Designing a minibinder against a bacterial restriction enzyme domain protein

The target is a bacterial type I restriction enzyme R protein N-terminal domain-containing protein.

Target sequence: MNLPEIDCNIRKKEGKIEIFDVIRKKFVALTPEEWVRQHIVHFLIFQRDYPRSLIRVESGLKYNQLKKRSDILVYNRMARPFLVVECKSYDVSISQATLNQVSIYNKQLGAQFAMVSNGLIHYCCEFDHGAGKMKFIDSFPAFK

Starting minibinder: MKLTPESIRVLEFFRVMARQAAEEGRPNGMPVSDRMVIALAKILGLDDLEEAYRAGKISSKLEFFERLLEEVRARQ

This is the structural model for those sequences.
């Protein structure tokens, strides 16, 4: 993974390895997707100064095209969607085409940025909803 | 005692990450800290593995996760 190391709490409960989710403030099952999600959340908060109070986990729109429990959604200070991130396990191949699924979802959501990551490769795009256009960008967007 | 299949899958995921980092010339560059490695050995009750890691007898995180999975699978 090409994200910074995180300082996180883990435990074992009834044969299940769990990780502390800093957004929901509780232990959740540790999965490859959850590991990626927690690294992205920590990166946004501590490396990009995203306000923690504007980050939501598993609270995206209820559409059949996106996995509800794997979504990160960030609002801007106007309470409008700013960034949506889809997290994949390390062993799932992703490409620029993988963003097409998120772009369909984002037509309804209206976030300025969308991202897909498997923890090794990150694809991000910026949307101009007024012009109906999207473009790939090389980095995590700055908050604002 | 026994781990769920999902938990074993996450340990296998960490081994894959460690292998890829080693292949890229970064044998300890995976985003799993020494603190996390030790915490895993601890919560899984693998005291000999934890002691070996603290003593520097395990040369890489890839070796750690290979031995971790060997022990976990042997205990299933």
């Amino acid at each position: 993974m090409n994200l910074p190391e995180i300082d996180c709490n883990i435990r074992k409960k009834e044969g299940k390895i769990e990780i502390f989710d800093v957004i929901r403030k509780k232990f959740v099952a540790l999965t490859p997707e959850e590991w990626v999600r927690q690294h992205i959340v920590h990166f946004l908060i501590f490396q990009r100064d995203y306000p923690r109070s504007l980050i939501r986990v598993e609270s995206g729109l209820k559409y059949n095209q996106l996995k509800k429990r794997s979504d990160i959604l960030v609002y801007n200070r106007m309470a409008r969607p700013f960034l949506v991130v889809e997290c994949k396990s390390y062993d799932v191949s992703i490409s620029q085409a993988t963003l097409n699924q998120v772009s369909i979802y984002n037509k309804q959501l209206g976030a300025q940025f969308a991202m897909v990551s498997n923890g090794l490769i990150h694809y991000c795009c910026e949307f101009d909803h007024g012009a109906g256009k999207m473009k790939f960008i090389d980095s995590f967007p700055a908050f604002k | 005692m026994k781990l769920t299949p999902e938990s074993i899958r996450v340990l296998e995921f960490f081994r894959v990450m460690a292998r890829q980092a080693a292949e890229e010339g970064r044998p300890n560059g995976m985003p799993v800290s020494d603190r996390m490695v030790i915490a895993l050995a601890k919560i899984l009750g693998l005291d000999d593995l934890e002691e070996a890691y603290r003593a520097g007898k395990i040369s890489s995180k890839l070796e750690f996760f290979e031995r971790l999975l060997e022990e976990v699978r042997a205990r299933q």

All structures and binding outcomes here are predictions, with no experimental measurements behind them.

Does Lys61Arg damage binding to the target? It doesn't; predicted binding is stable. Lys61, in the binder's fourth helix, forms a salt bridge with the target's Glu5. Arginine keeps the charge but holds no lasting contact, which suggests that the bridge contributes little. The starting design remains the baseline.

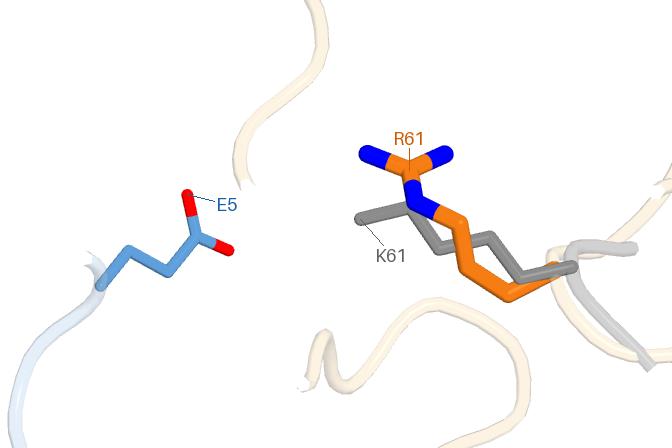
Lys61Arg beside target Glu5, with the old side chain in gray, the new one in orange and target residues in blue. The close-ups each come from a single predicted structure, whose polar contacts are dashed; the discussion ignores those that don't recur across predictions.

Does Phe13Leu improve complementarity at the interface? No, predicted binding is essentially unchanged. From the binder's first helix, Phe13 rests against target Pro32, Trp35 and Tyr90. Leucine keeps Pro32 and exchanges the aromatic partners for Asp91, so a smaller hydrophobic side chain apparently suffices. The baseline keeps phenylalanine.

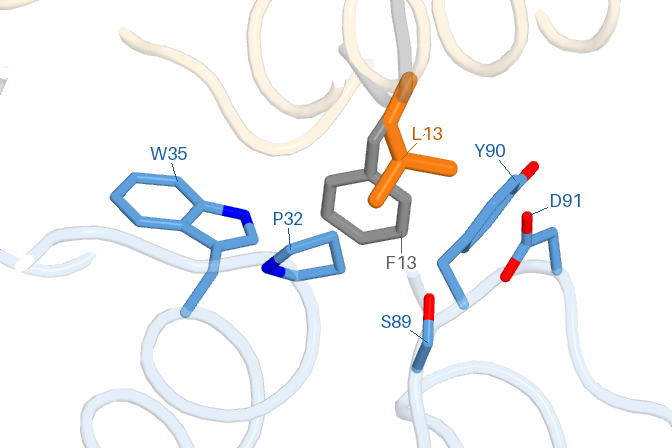
Phe13Leu with target Pro32, Trp35, Tyr90 and Asp91.

Is the Phe13Pro variant affinity-enhancing, affinity-reducing or neutral? Strongly affinity-reducing, by prediction, and it is set aside. Proline still touches target Pro32 and Tyr90 but loses Trp35, while binder Ser7 gains a hydrogen bond to the backbone of target Gly15. Leucine loses Trp35 without penalty, so the likelier cause is that proline, lacking a backbone amide hydrogen, disturbs the helix.

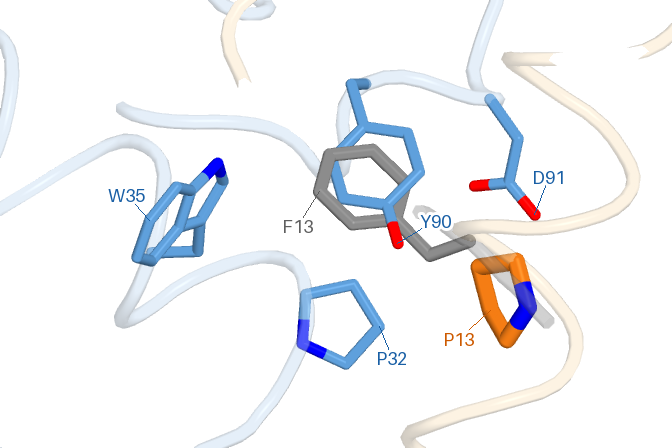
Phe13Pro with target Pro32, Trp35, Tyr90 and Asp91.

Does Ala39Gly weaken binding? It doesn't; modelled binding holds about level. Ala39, in the binder's second helix, leans on target Ile10, which glycine only grazes. Binder Met36, Leu40 and Ile43 also cover Ile10, probably making one methyl group expendable. The baseline is unchanged.

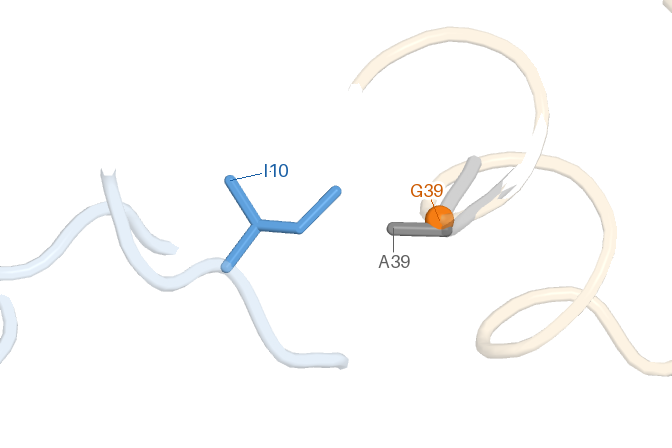
Ala39Gly beside target Ile10.

Does Met17Gln make for a better fit? No, computed binding stays much the same. Met17, in the binder's first helix, lies against target Met1 and Tyr90, whereas glutamine hydrogen-bonds to target Trp35. Elsewhere, binder Arg9 gains a hydrogen bond to target Ser89 and binder Phe13 reaches target Val36 and Gly119, while binder Pro31 leaves target Met1. Gains and losses seem to cancel, and methionine stays.

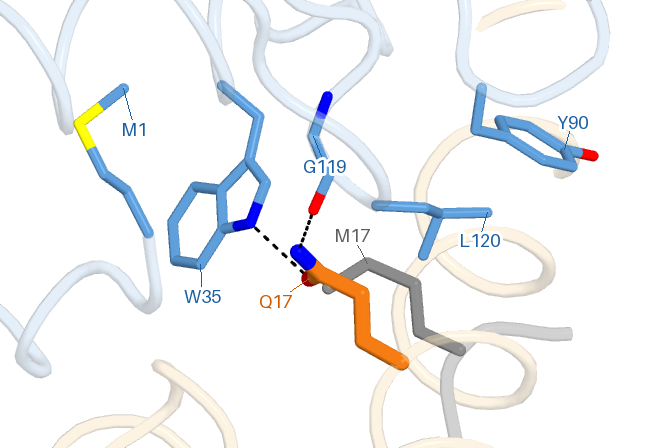
Met17Gln with target Met1, Trp35 and Tyr90.

How would you classify Met30Lys: affinity-enhancing, affinity-reducing or neutral? Neutral, in the prediction. Met30, in the loop between the binder's first two helices, only brushes target Glu5. Lysine lies along target Pro4 and Glu5 and hydrogen-bonds to the backbone of target Leu3, but binder Pro31 loses target Met1. The exchange brings no evident advantage and is not kept.

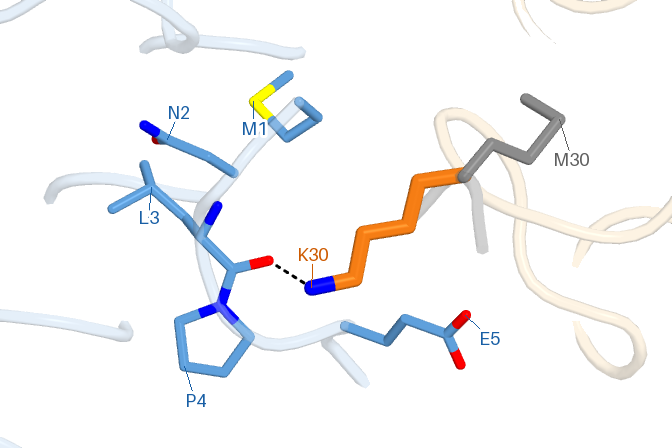
Met30Lys with target Leu3, Pro4 and Glu5.

Does Ala39Lys harm binding? It doesn't; predicted binding is steady. Lysine preserves alanine's contact with target Ile10 and adds a hydrogen bond to target Asn9, a bond that may gain little over bonding to water. With glycine also tolerated, this position looks permissive. The baseline retains alanine.

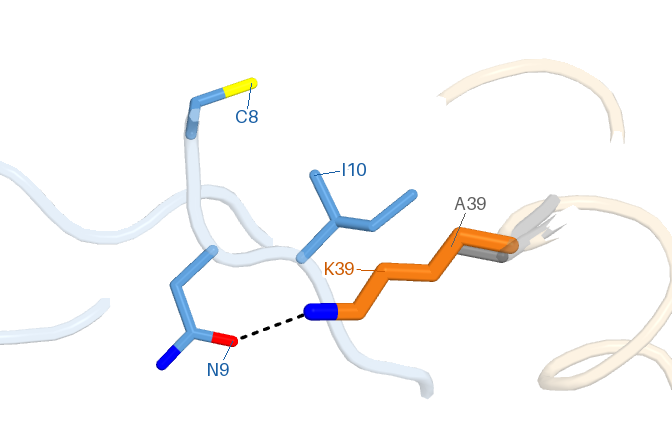
Ala39Lys with target Asn9 and Ile10.

Does Pro5Glu improve the binder's match to the target? Yes, predicted binding improves, and this variant becomes the baseline. Neither residue, at the start of the binder's first helix, holds a lasting contact with the target, so contacts do not explain the gain. Glutamate might favor the helix's positively polarized amino end, or relax a backbone that proline constrains.

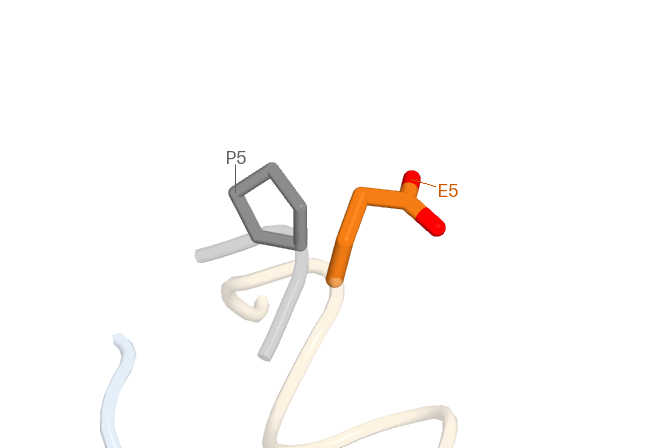
Pro5Glu, with no target residue near enough to be drawn.

Is Val10His, added to this new baseline, affinity-enhancing, affinity-reducing or neutral? It is predicted to reduce affinity greatly. Val10, in the binder's first helix, nestles against target Leu30, Thr31 and Pro32. Histidine still touches the latter two, but swaps the Leu30 packing for a hydrogen bond to that residue's backbone. Binder Ser7 also bonds to the backbone of target Gly15. A bulky polar ring probably suits this close, largely nonpolar spot poorly, and the mutation is dropped.

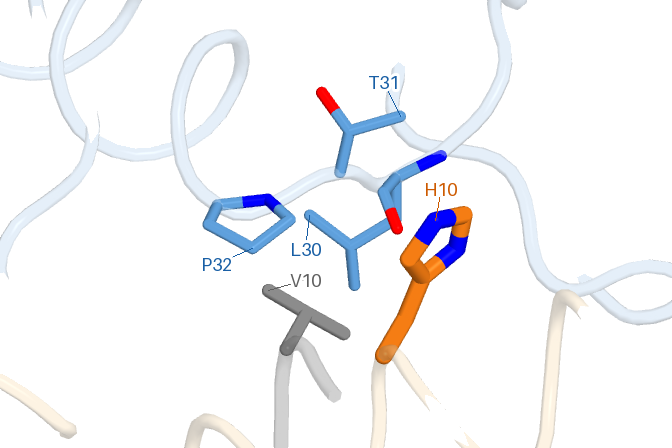
Val10His with target Leu30, Thr31 and Pro32.

Does Ser33Asp damage binding? It does; modelled binding suffers. Ser33, in the loop before the binder's second helix, touches target Glu5. Aspartate does too, placing two negative charges close together, and the binder shifts on the target. Binder Val10 loses target Thr31 and Pro32, and binder Thr4 loses target Lys16. New contacts with target Ile17, Tyr90 and Asp91 apparently fail to compensate. Charge repulsion is the likely trigger, and serine stays.

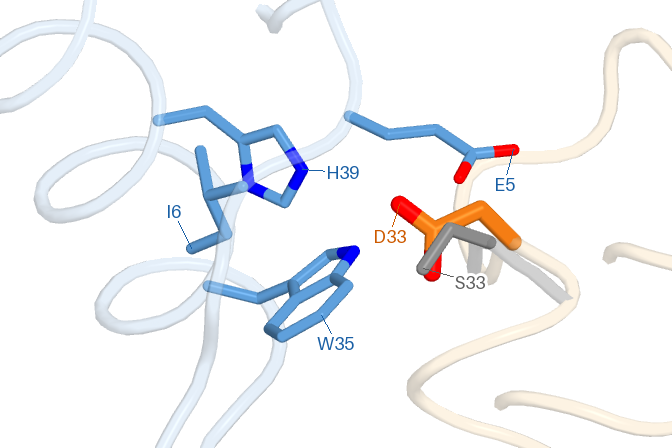
Ser33Asp with target Glu5, Ile6, Trp35 and His39, the old binder overlaid on the new pose.

Does Thr4Ser improve complementarity? No, predicted binding worsens. Thr4, just before the binder's first helix, forms a backbone-to-backbone hydrogen bond with target Gly15 and rests on target Lys16. Serine keeps the bond but loses Lys16, and neighboring binder Leu3 slips off target Lys12 and Gly15. Although binder Pro31 gains a backbone hydrogen bond to target His39, threonine's methyl group seems more valuable, perhaps for seating this segment. The baseline keeps threonine.

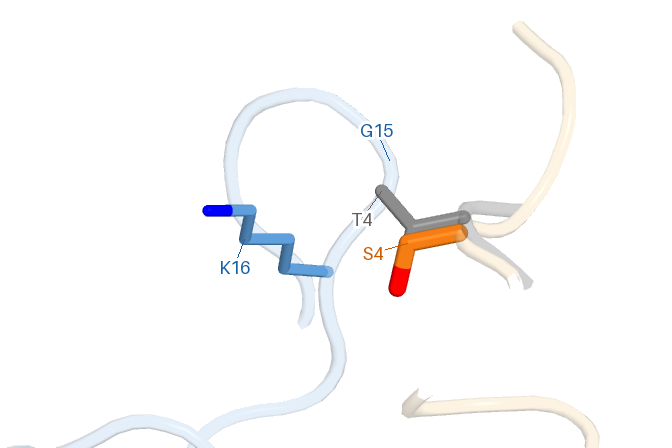
Thr4Ser with target Gly15 and Lys16.

Where does Val10Ser fall: affinity-enhancing, affinity-reducing or neutral? Affinity-reducing, as computed, so it is not adopted. Serine hydrogen-bonds to the backbone of target Leu30 but gives up valine's packing against Leu30, Thr31 and Pro32, and binder Val32 loses target Trp35. Since small serine and large histidine both make this bond and both fare worse, polarity here appears to be a liability.

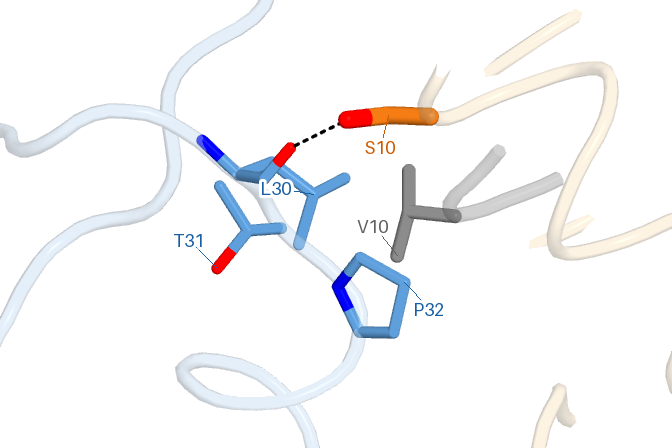
Val10Ser with target Leu30, Thr31 and Pro32.

Does Leu3Tyr impair binding? It does; predicted binding declines. Leu3, in the binder's opening loop, sits against target Lys12 and Gly15, and tyrosine retains only Lys12. Binder Ser33 also leaves target Glu5, while binder Leu44 reaches target Ile17 and binder Pro31 gains a backbone hydrogen bond to target His39. The rigid ring may fit this surface less well than branched leucine, which remains in the baseline.

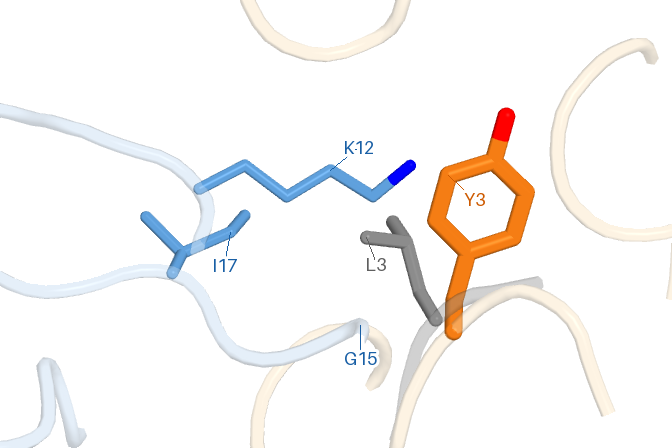
Leu3Tyr with target Lys12, Gly15 and Ile17.

Does Arg35His give a better fit? No, computed binding worsens, and the variant is set aside. Arg35, in the binder's second helix, lies against target Asp7 and forms a salt bridge with it. Histidine, shorter and mostly uncharged, offers a hydrogen bond instead, and binder Val10 loses target Pro32. These changes alone cannot show whether the cost lies in losing arginine or in introducing histidine.

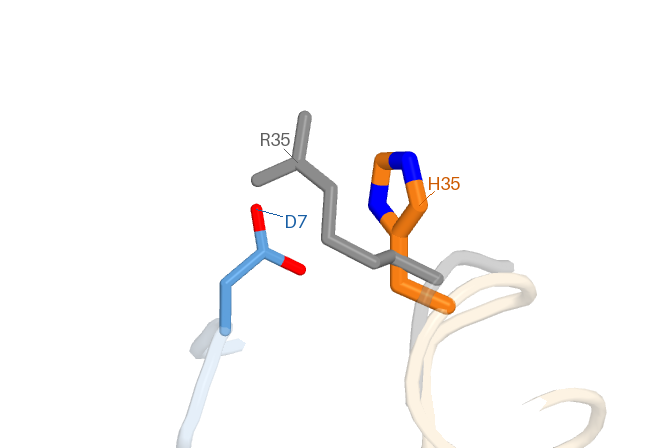
Arg35His beside target Asp7.

Is Arg35Leu affinity-enhancing, affinity-reducing or neutral? Neutral, by prediction, so arginine stays. Leucine abandons target Asp7 and finds no steady partner. Meanwhile, binder Gly29 forms a backbone-to-backbone hydrogen bond with target Leu3, and binder Met30 settles against target Trp35, bonding to it through its own backbone. The salt bridge thus appears replaceable. These loop contacts may compensate, or leucine may support the helix better than histidine does.

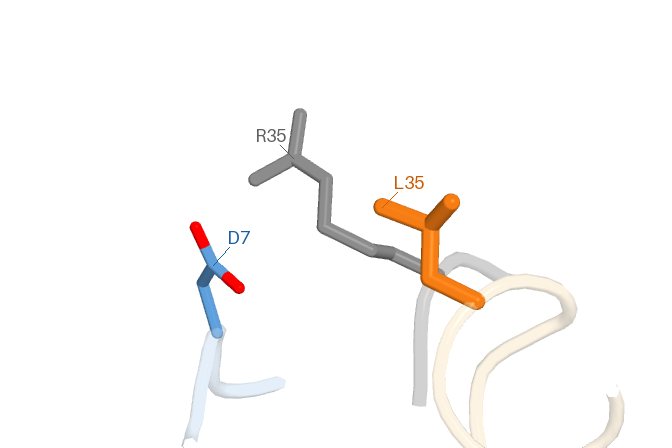
Arg35Leu beside target Asp7.

Does Val10Ala damage binding? It doesn't; predicted binding improves, and the mutation joins the baseline. Alanine keeps valine's contacts with target Leu30 and Thr31 but releases Pro32. Binder Gly29 gains a backbone-to-backbone hydrogen bond with target Leu3, while binder Met30 touches that leucine and makes a backbone hydrogen bond to target Trp35. Similar loop contacts accompany the neutral Arg35Leu, so they may not be the whole explanation. Alanine is small, nonpolar and favorable in helices, a combination that valine, serine and histidine each lack.

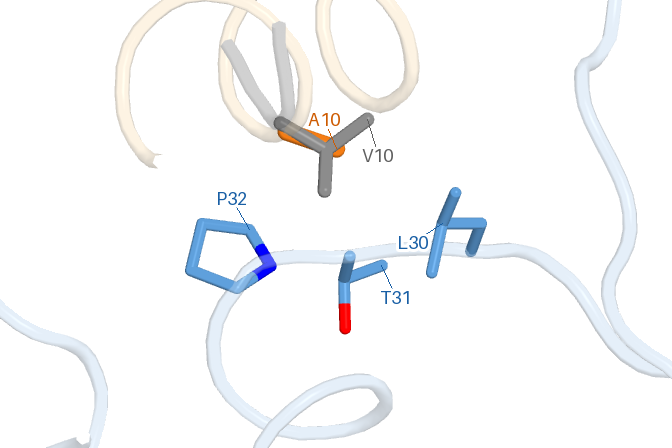
Val10Ala with target Leu30, Thr31 and Pro32.

The best design overall carries Pro5Glu+Val10Ala. Its predicted binding is far better than that of the starting design, and its interface is modelled with confidence.

Final minibinder: MKLTEESIRALEFFRVMARQAAEEGRPNGMPVSDRMVIALAKILGLDDLEEAYRAGKISSKLEFFERLLEEVRARQ

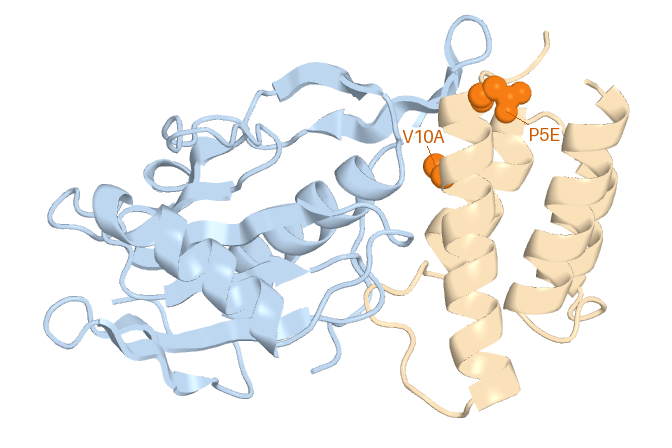
The final complex, with the target in pale blue, the binder in pale orange and the mutated side chains Glu5 and Ala10 as orange spheres.

What, then, does this target want from a binder? The predictions favor a first helix laid closely against it, with small, nonpolar alanine at binder position 10 facing target Leu30 and Thr31. Position 13 takes a hydrophobic side chain, phenylalanine or leucine, near target Pro32. Just before the helix, binder Leu3 and Thr4 are preferred against target Lys12, Gly15 and Lys16, and glutamate is favored over proline at binder position 5 despite making no steady contact.

The final model also places binder Phe14 against target Leu30 and Trp35, binder Met36, Leu40 and Ile43 around target Ile10, and binder Arg9 in a salt bridge with target Asp91, though no variant tests these. Binder Met30 now nestles among target Leu3, Val36, His39 and Ile40, so its earlier tolerance of lysine may no longer hold. Binder positions 17, 39 and 61 accept the substitutions tried, and position 35 accepts arginine or leucine.

The predictions disfavor proline at binder position 13, polar side chains at 10, a negative charge at 33 beside target Glu5, tyrosine at 3, serine at 4 and histidine at 35. Across these variants, close nonpolar fit and an undisturbed helix appear to matter more to predicted binding than an added side-chain hydrogen bond.